Scientist: The target is a kinase from Bacillaceae, possibly just one domain of it: MENGQIVRAFRKTGAYIGELTKVQQDVCIVRVLAVLKHPMQGNLHHPREVEVPFFHERKAHAFREQIQVPSNMVRPYEDDIPKYEDSLQDAVQKLHDELASKPENPFSKRSLEALKILIPEYELMYGIEWPNIAKS

The starting design is an 80-residue minibinder: NLIKKLLIVIKFFLGLNYDPEFEKEYEKLKKAAKNEENSSEIIKKLYEFFKKFKDKYYSPATEQIFKKFEELFKKYLKSQ

The two are predicted to dock like this:
Amino acid sequence: MENGQIVRAFRKTGAYIGELTKVQQDVCIVRVLAVLKHPMQGNLHHPREVEVPFFHERKAHAFREQIQVPSNMVRPYEDDIPKYEDSLQDAVQKLHDELASKPENPFSKRSLEALKILIPEYELMYGIEWPNIAKS
Amino acid sequence: NLIKKLLIVIKFFLGLNYDPEFEKEYEKLKKAAKNEENSSEIIKKLYEFFKKFKDKYYSPATEQIFKKFEELFKKYLKSQ
């Protein structure tokens, strides 16, 4: 893999399209261009747990943010690159729908609460709307 | 509520640049703002915080956030 190559990268439960800006033996630096999968909500040390000291909202990495990714979590990406805002809109919708499909799961309920805190923040920053997500 | 919007935009900055001193100052401002929805004093403090952060940190990722903060603050100034 070479600098300037477009890749899909996985980091902290999220997935992104980005450009390689540095390639090392064990790690890559990826400049974020789009969101493929929104990160899960909650505590990274206690994944999928509700009763933890700190259940955190987790934002997707920002447009042009440079992130360090293990080299084995990077793959070539050979499809169209969506606009960042469109990709974020889609990723948030998909996470919402997955969580909402399990309404009796306590982790899903807590995760939806966290996501609904993020949605107005994304709307303010990026001008995105989610007409099919109930507002908190 | 302008103060709430400005706090959200600063939160995006803090997410991109790890700085414990700025996080500590942010939490103090957030706490002070909790009971003060339209305080011009709090808005001025948020602007001073933003300027210090902007002067210390720059990246292509922060450019959009800077523009959003300035947009909100300019709207506030026109409404005075």

How does it sit on the target?

Colleague: Every structure and binding outcome here is computed, not measured. The binder's first helix lays Lys5, Ile8, Val9 and Phe12 against a helical patch formed by target Glu121, Leu124 and Met125. Phe12 also touches target Lys59, and binder Lys11 lies near that lysine while forming a salt bridge with Glu121. From the binder's fourth helix, Gln64 meets target Tyr126, and Ile65 and Lys68 meet target Met125. Binder Leu16, Pro60, Ala61 and Glu63 reach a target strand carrying Arg64 and Glu65.

Scientist: Taking that as our working design, where does the Ile8Val/Leu16Val/Ile65Val variant stand?

Colleague: Far behind in predicted binding. Binder Val8 still touches target Glu121 and Leu124, and Val65 still meets target Met125, but Val16 only grazes target Ala62 and Glu65, where leucine rested against the glutamate. Binder Phe12 gains contact with target Tyr126. Each mutation removes a carbon, so looser packing is a plausible cause, though none can be blamed individually.

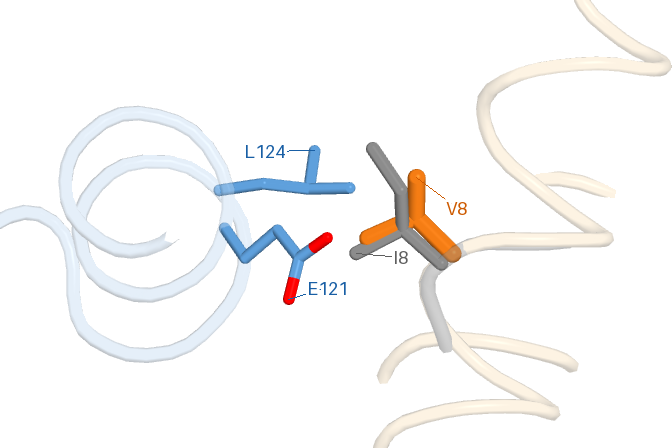
Ile8Val, with the old side chain in gray, the new one in orange, and target Glu121 and Leu124 in blue. Only one of the repeated predictions is pictured each time, with dashes for its possible hydrogen bonds; the text follows the consensus of the predictions, so the two can differ.

Scientist: Should Lys11Trp/Phe12Tyr bind worse than the working design?

Colleague: Yes, it is predicted to be far worse. The binder cannot be placed reliably, so its new contacts are unknown. Tryptophan removes the charge that paired with target Glu121, and tyrosine adds a hydroxyl to a ring that lay against target Lys59, Glu121 and Met125. Either might upset the fit.

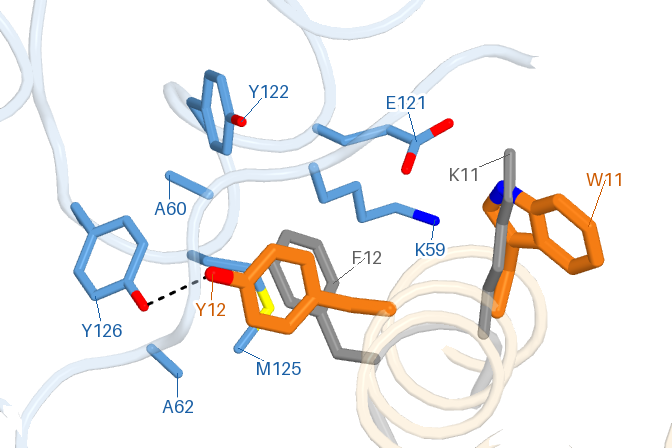
Lys11Trp/Phe12Tyr near target Lys59, Glu121, Tyr122, Met125 and Tyr126.

Scientist: Would Pro60Glu make the binder better?

Colleague: Probably, yes: predicted binding improves. Proline in this binder loop rested against target Arg64. Glutamate keeps that contact and adds a salt bridge to target Arg31, so a negative charge seems to suit these strand arginines. Elsewhere, binder Lys11 and Lys68 gain packing against target Glu121 and Leu124 respectively, while binder Gln64 leaves target Tyr126. This becomes the working design.

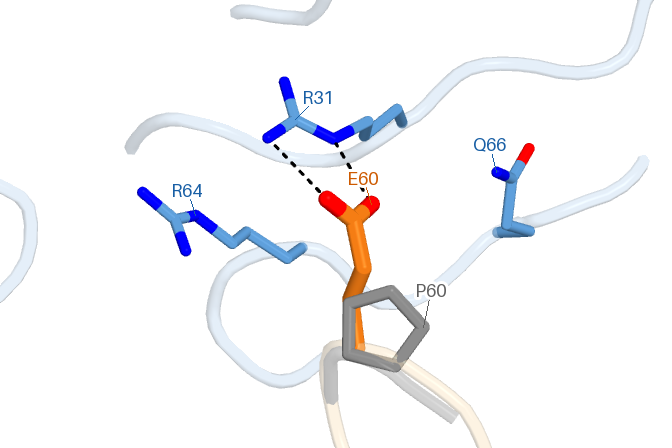
Pro60Glu beside target Arg31, Arg64 and Gln66.

Scientist: Where does Gly15Asp/Tyr18Leu stand against it?

Colleague: Ahead, by prediction. Binder Gly15 had no lasting contact, whereas aspartate forms a salt bridge with Lys59 in a target loop. Binder position 18 has no steady partner before or after. Gln64 regains target Tyr126, although the binder loses some packing at Lys11, Ala61 and Lys68. The new charge pair is the likeliest explanation, but the mutations are not separated. Both are carried forward.

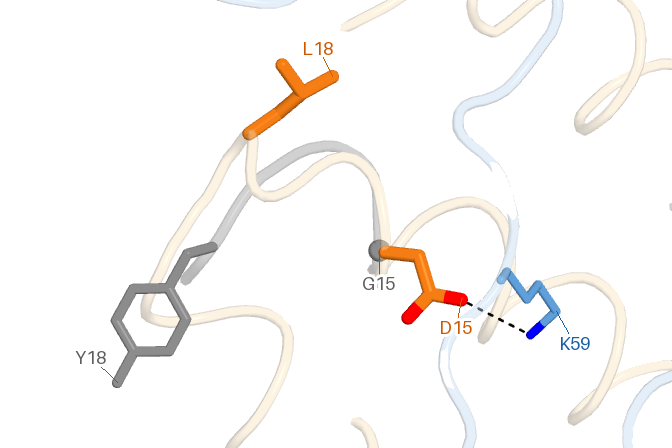
Gly15Asp/Tyr18Leu with target Lys59.

Scientist: Should we expect weaker binding from Phe22Leu/Glu23Ile/Leu72Ile?

Colleague: No, it is expected to bind better. Positions 22 and 23, in the binder's second helix, make no stable target contact in either form, and Ile72 merely brushes target Leu124, where leucine had no steady contact. The contacts don't explain the gain. All three mutations join the working design.

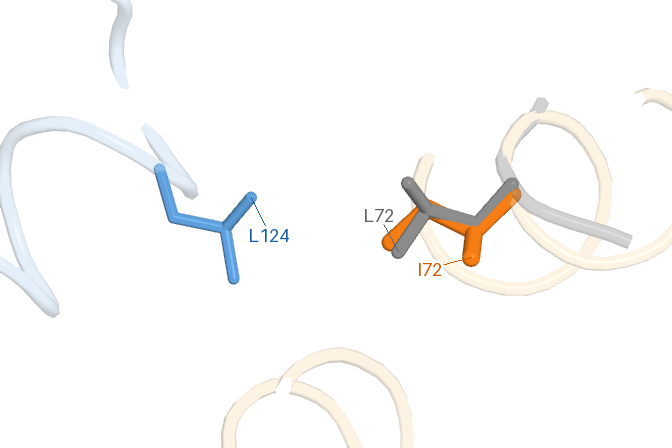
Leu72Ile beside target Leu124.

Scientist: Would Phe12Tyr/Ile65Trp improve it?

Colleague: Probably not; predicted binding is far worse. In the working design, Phe12 nestles among target Lys59, Glu121, Tyr122, Met125 and Tyr126. Tyrosine hydrogen-bonds to Glu121 and reaches target Ala62, but leaves Lys59 and Tyr122. Binder Trp65 spreads beyond Met125 onto Tyr126. The whole binder shifts, and its Glu60 loses the bridge to target Arg31, suggesting that the added bulk doesn't fit the original arrangement.

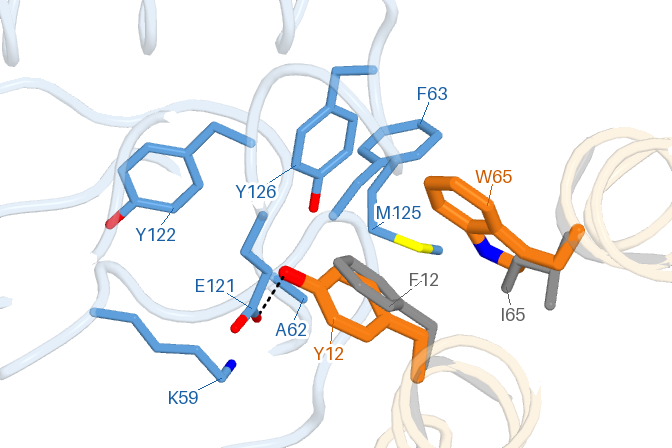
Phe12Tyr/Ile65Trp, with the old binder laid onto the new pose, near target Lys59, Ala62, Glu121, Met125 and Tyr126.

Scientist: How does Phe12Arg/Leu16Ala/Ala61Val compare with the working design?

Colleague: It falls far behind in the predictions, with no dependable pose. Arginine would put a positive charge near target Lys59, alanine shortens the side chain that reached target Glu65, and valine enlarges one that only skimmed target Phe63, Arg64 and Glu65. Any of these could contribute.

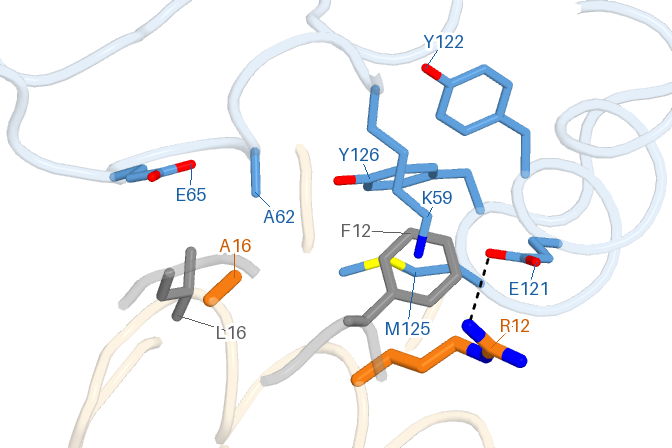
Phe12Arg/Leu16Ala near target Lys59, Glu65, Glu121 and Met125.

Scientist: Should Glu60Asp bind worse?

Colleague: Yes, it is modelled as worse than the working design. Like glutamate, aspartate bridges to target Arg31 and touches target Arg64, but it no longer packs against Arg31. Binder Ala61 gains contact with Arg64. Since the charge is unchanged, glutamate's extra reach probably matters.

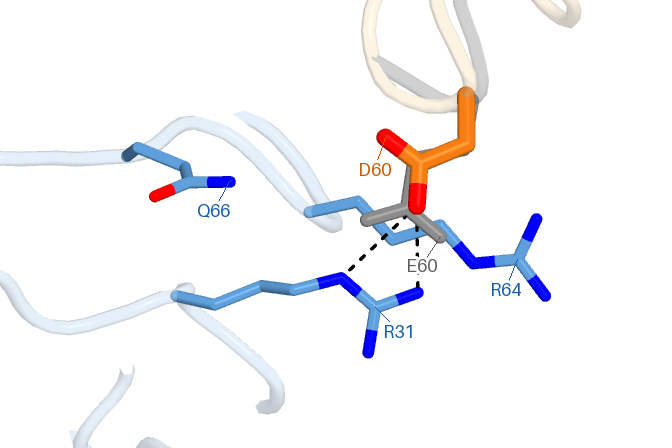
Glu60Asp beside target Arg31, Arg64 and Gln66.

Scientist: Would Leu16Ala/Ile65Val make a better binder?

Colleague: Probably not; it looks much worse in the predictions. Binder Ala16 loses leucine's contact with target Glu65, while Val65 still touches target Met125. The lost packing at position 16 is the more visible suspect, but valine may also cover the methionine less fully than isoleucine.

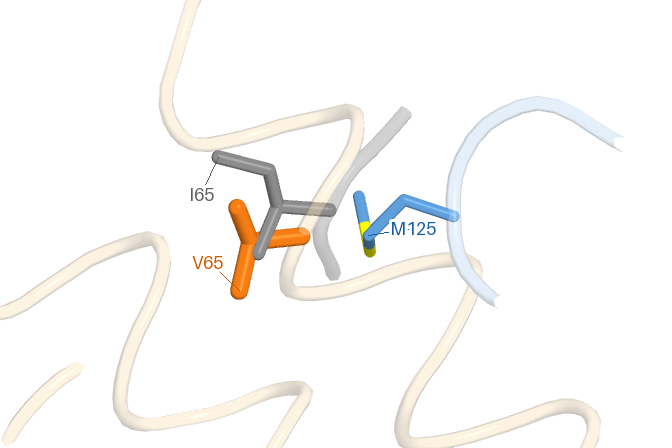
Ile65Val beside target Met125.

Scientist: Where does Asp15Arg/Gln64Glu stand?

Colleague: Behind the working design in computed binding. Binder Arg15 lies against target Phe55 and Lys59 and hydrogen-bonds to the backbone of target Glu57, but the salt bridge with Lys59 gives way to neighboring positive charges. Binder Glu64 trades packing on target Tyr126 for a bridge to target Arg64. Binder Leu18 also gains target Phe55, and binder Tyr26 and Glu27 gain target Phe54. Apparently these additions don't repay what is lost.

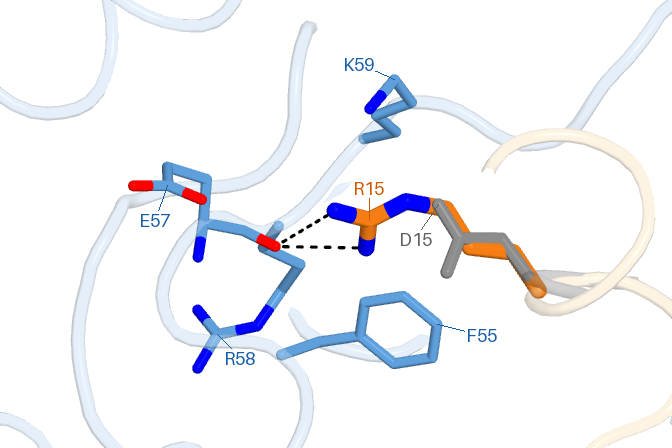
Asp15Arg with target Phe55, Glu57, Arg58 and Lys59.

Scientist: Is Phe12Tyr/Glu60Asp likely to bind worse?

Colleague: Yes, far worse, according to the predictions. Binder Tyr12 hydrogen-bonds to target Glu121 but loses phenylalanine's contacts with target Tyr122 and Tyr126. Asp60 again keeps its bridge to target Arg31 without the packing. The drop exceeds that of Glu60Asp alone, suggesting that the hydroxyl carries its own cost.

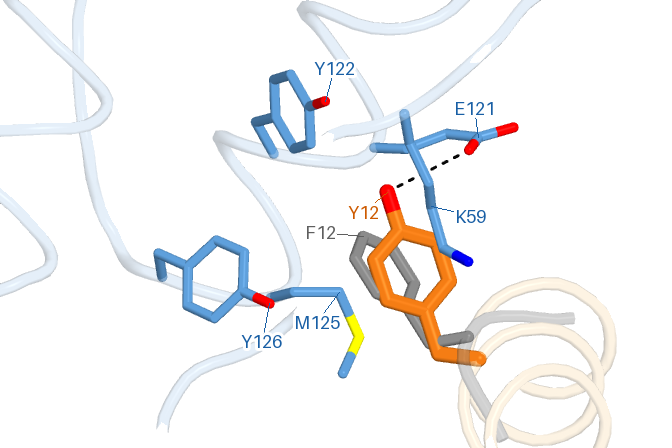
Phe12Tyr among target Lys59, Glu121, Tyr122, Met125 and Tyr126.

Scientist: Would Lys5Ile/Ile8Gln/Phe12Ala help?

Colleague: Probably not; expected binding is much poorer, and the binder's placement is uncertain. Its Lys5 and Ile8 both lay against target Leu124. Glutamine makes position 8 polar, and alanine removes the ring at 12, so the variant plausibly loses much of the first helix's hydrophobic face.

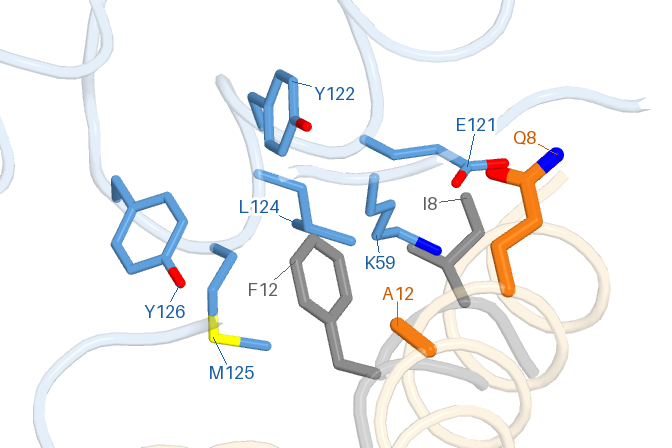
Ile8Gln/Phe12Ala, with the variant laid onto the earlier design's pose, near target Lys59, Glu121, Leu124 and Met125.

Scientist: How does Phe12Ile/Glu60Phe stand relative to the working design?

Colleague: Far behind in predicted binding, with no trustworthy pose to inspect. Isoleucine is hydrophobic but lacks the flat ring that reached target Tyr122 and Tyr126, and phenylalanine at binder position 60 cannot form a salt bridge with target Arg31. Either loss could matter.

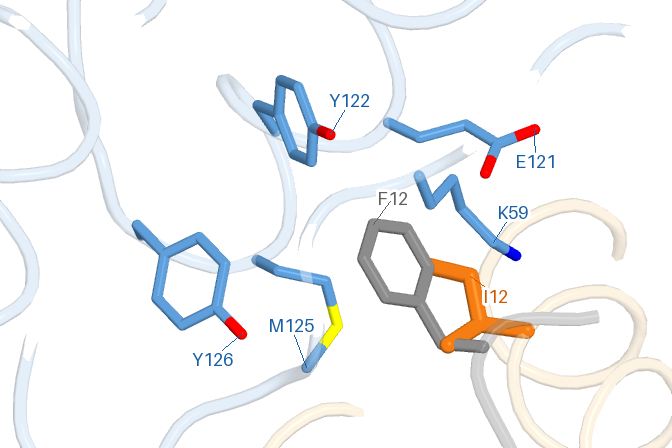
Phe12Ile among target Lys59, Glu121, Tyr122, Met125 and Tyr126.

Scientist: Should Asn17Pro/Phe49Ala/Phe50Lys bind worse?

Colleague: Yes, the predicted drop is large. None of these binder positions holds a target contact before or after, and binder Ala61 even gains one with target Glu65, so the interface offers no explanation. Replacing the phenylalanines in the binder's third helix, or constraining its loop with proline, might disturb its own fold.

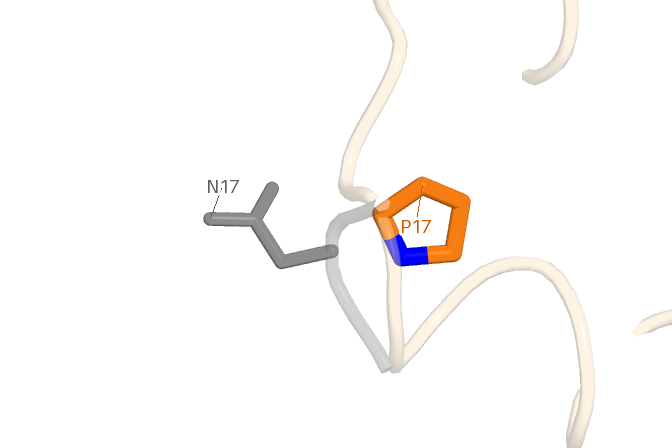
Asn17Pro, with no target residue close enough to be drawn.

Scientist: Would Phe12His alone make the binder better?

Colleague: Probably not; it is predicted to bind far worse. Histidine hydrogen-bonds to target Lys59, Glu121 and Tyr126 and still rests against Met125 and Tyr126, but loses phenylalanine's packing with Lys59, Glu121 and Tyr122. Binder Gln64 also leaves Tyr126. This variant isolates position 12, and suggests that hydrogen bonds cannot replace a well-fitted nonpolar ring there.

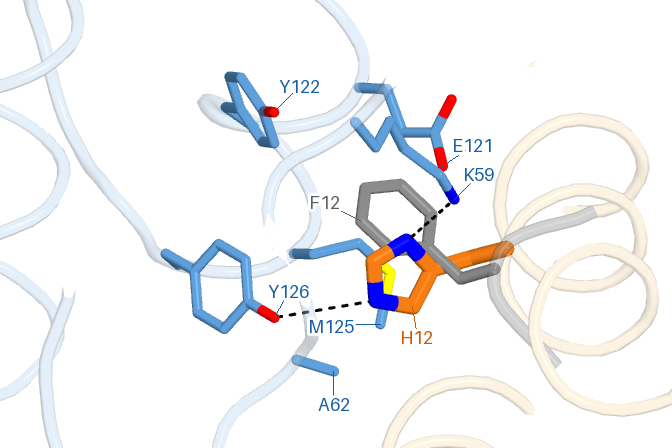
Phe12His among target Lys59, Glu121, Tyr122, Met125 and Tyr126.

Scientist: Where does Lys5Phe/Phe12Tyr/Gln64Leu stand?

Colleague: Far behind the working design, as modelled, and without a reliable placement. Binder Lys5 and Gln64 touched target Leu124 and Tyr126 respectively. Hydrophobic replacements might seem suited to those partners, but their effects can't be separated from that of tyrosine at 12, which again accompanies a large drop.

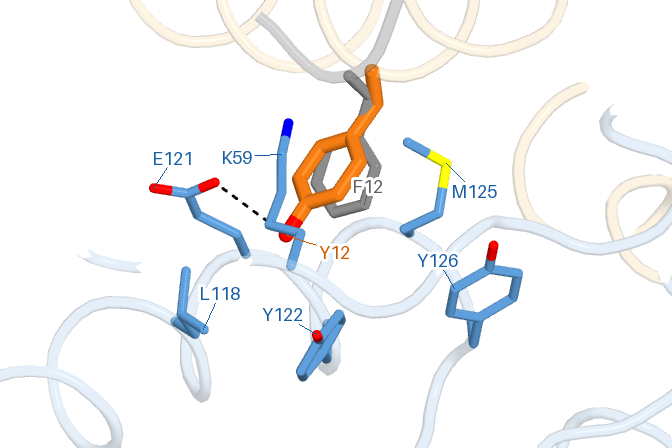
Phe12Tyr near target Lys59, Leu118, Glu121, Tyr122, Met125 and Tyr126.

Scientist: Which design is best overall?

Colleague: The one carrying Gly15Asp/Tyr18Leu/Phe22Leu/Glu23Ile/Pro60Glu/Leu72Ile. It is predicted to bind far better than the start, with a confidently modelled interface. Its sequence is: NLIKKLLIVIKFFLDLNLDPELIKEYEKLKKAAKNEENSSEIIKKLYEFFKKFKDKYYSEATEQIFKKFEEIFKKYLKSQ

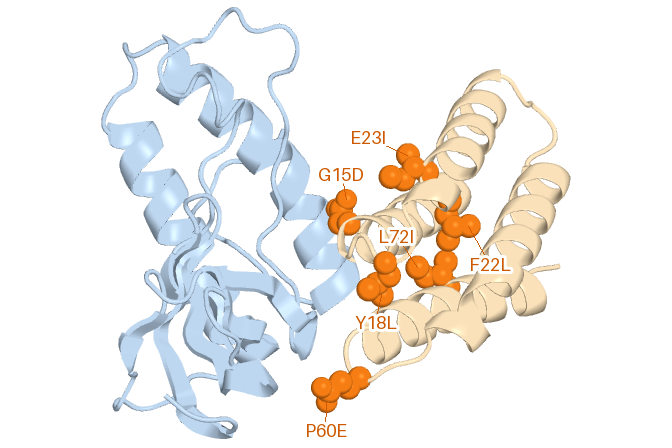
The whole final complex, with the target pale blue, the binder pale orange, and side chains that differ from the start as orange spheres.

Scientist: So what does this target want from a binder?

Colleague: The predictions favor a hydrophobic center flanked by complementary charges. At the center is binder Phe12, fitted among target Lys59, Glu121, Tyr122, Met125 and Tyr126. Every variant replacing it fares far worse, although only histidine is examined alone. Around it, binder Ile8, Val9 and Ile65 cover target Leu124 and Met125 with help from Lys5 and Lys68, while binder Leu16 meets target Glu65 and binder Gln64 meets target Tyr126.

At the edges, they favor glutamate at binder position 60, long enough to both pair with and pack against target Arg31, and probably aspartate at 15, facing target Lys59. Binder Leu18, Leu22, Ile23 and Ile72 belong to favored combinations, but their individual roles are unresolved.

The predictions argue against polar, smaller or bulkier replacements for binder Phe12, and against shortening Leu16 and Ile65 together. Less directly, they also discourage a positive charge at 15 and drastic changes to residues that may support the binder's fold. New hydrogen bonds or extra contacts don't appear to compensate when central packing or a matched charge is given up.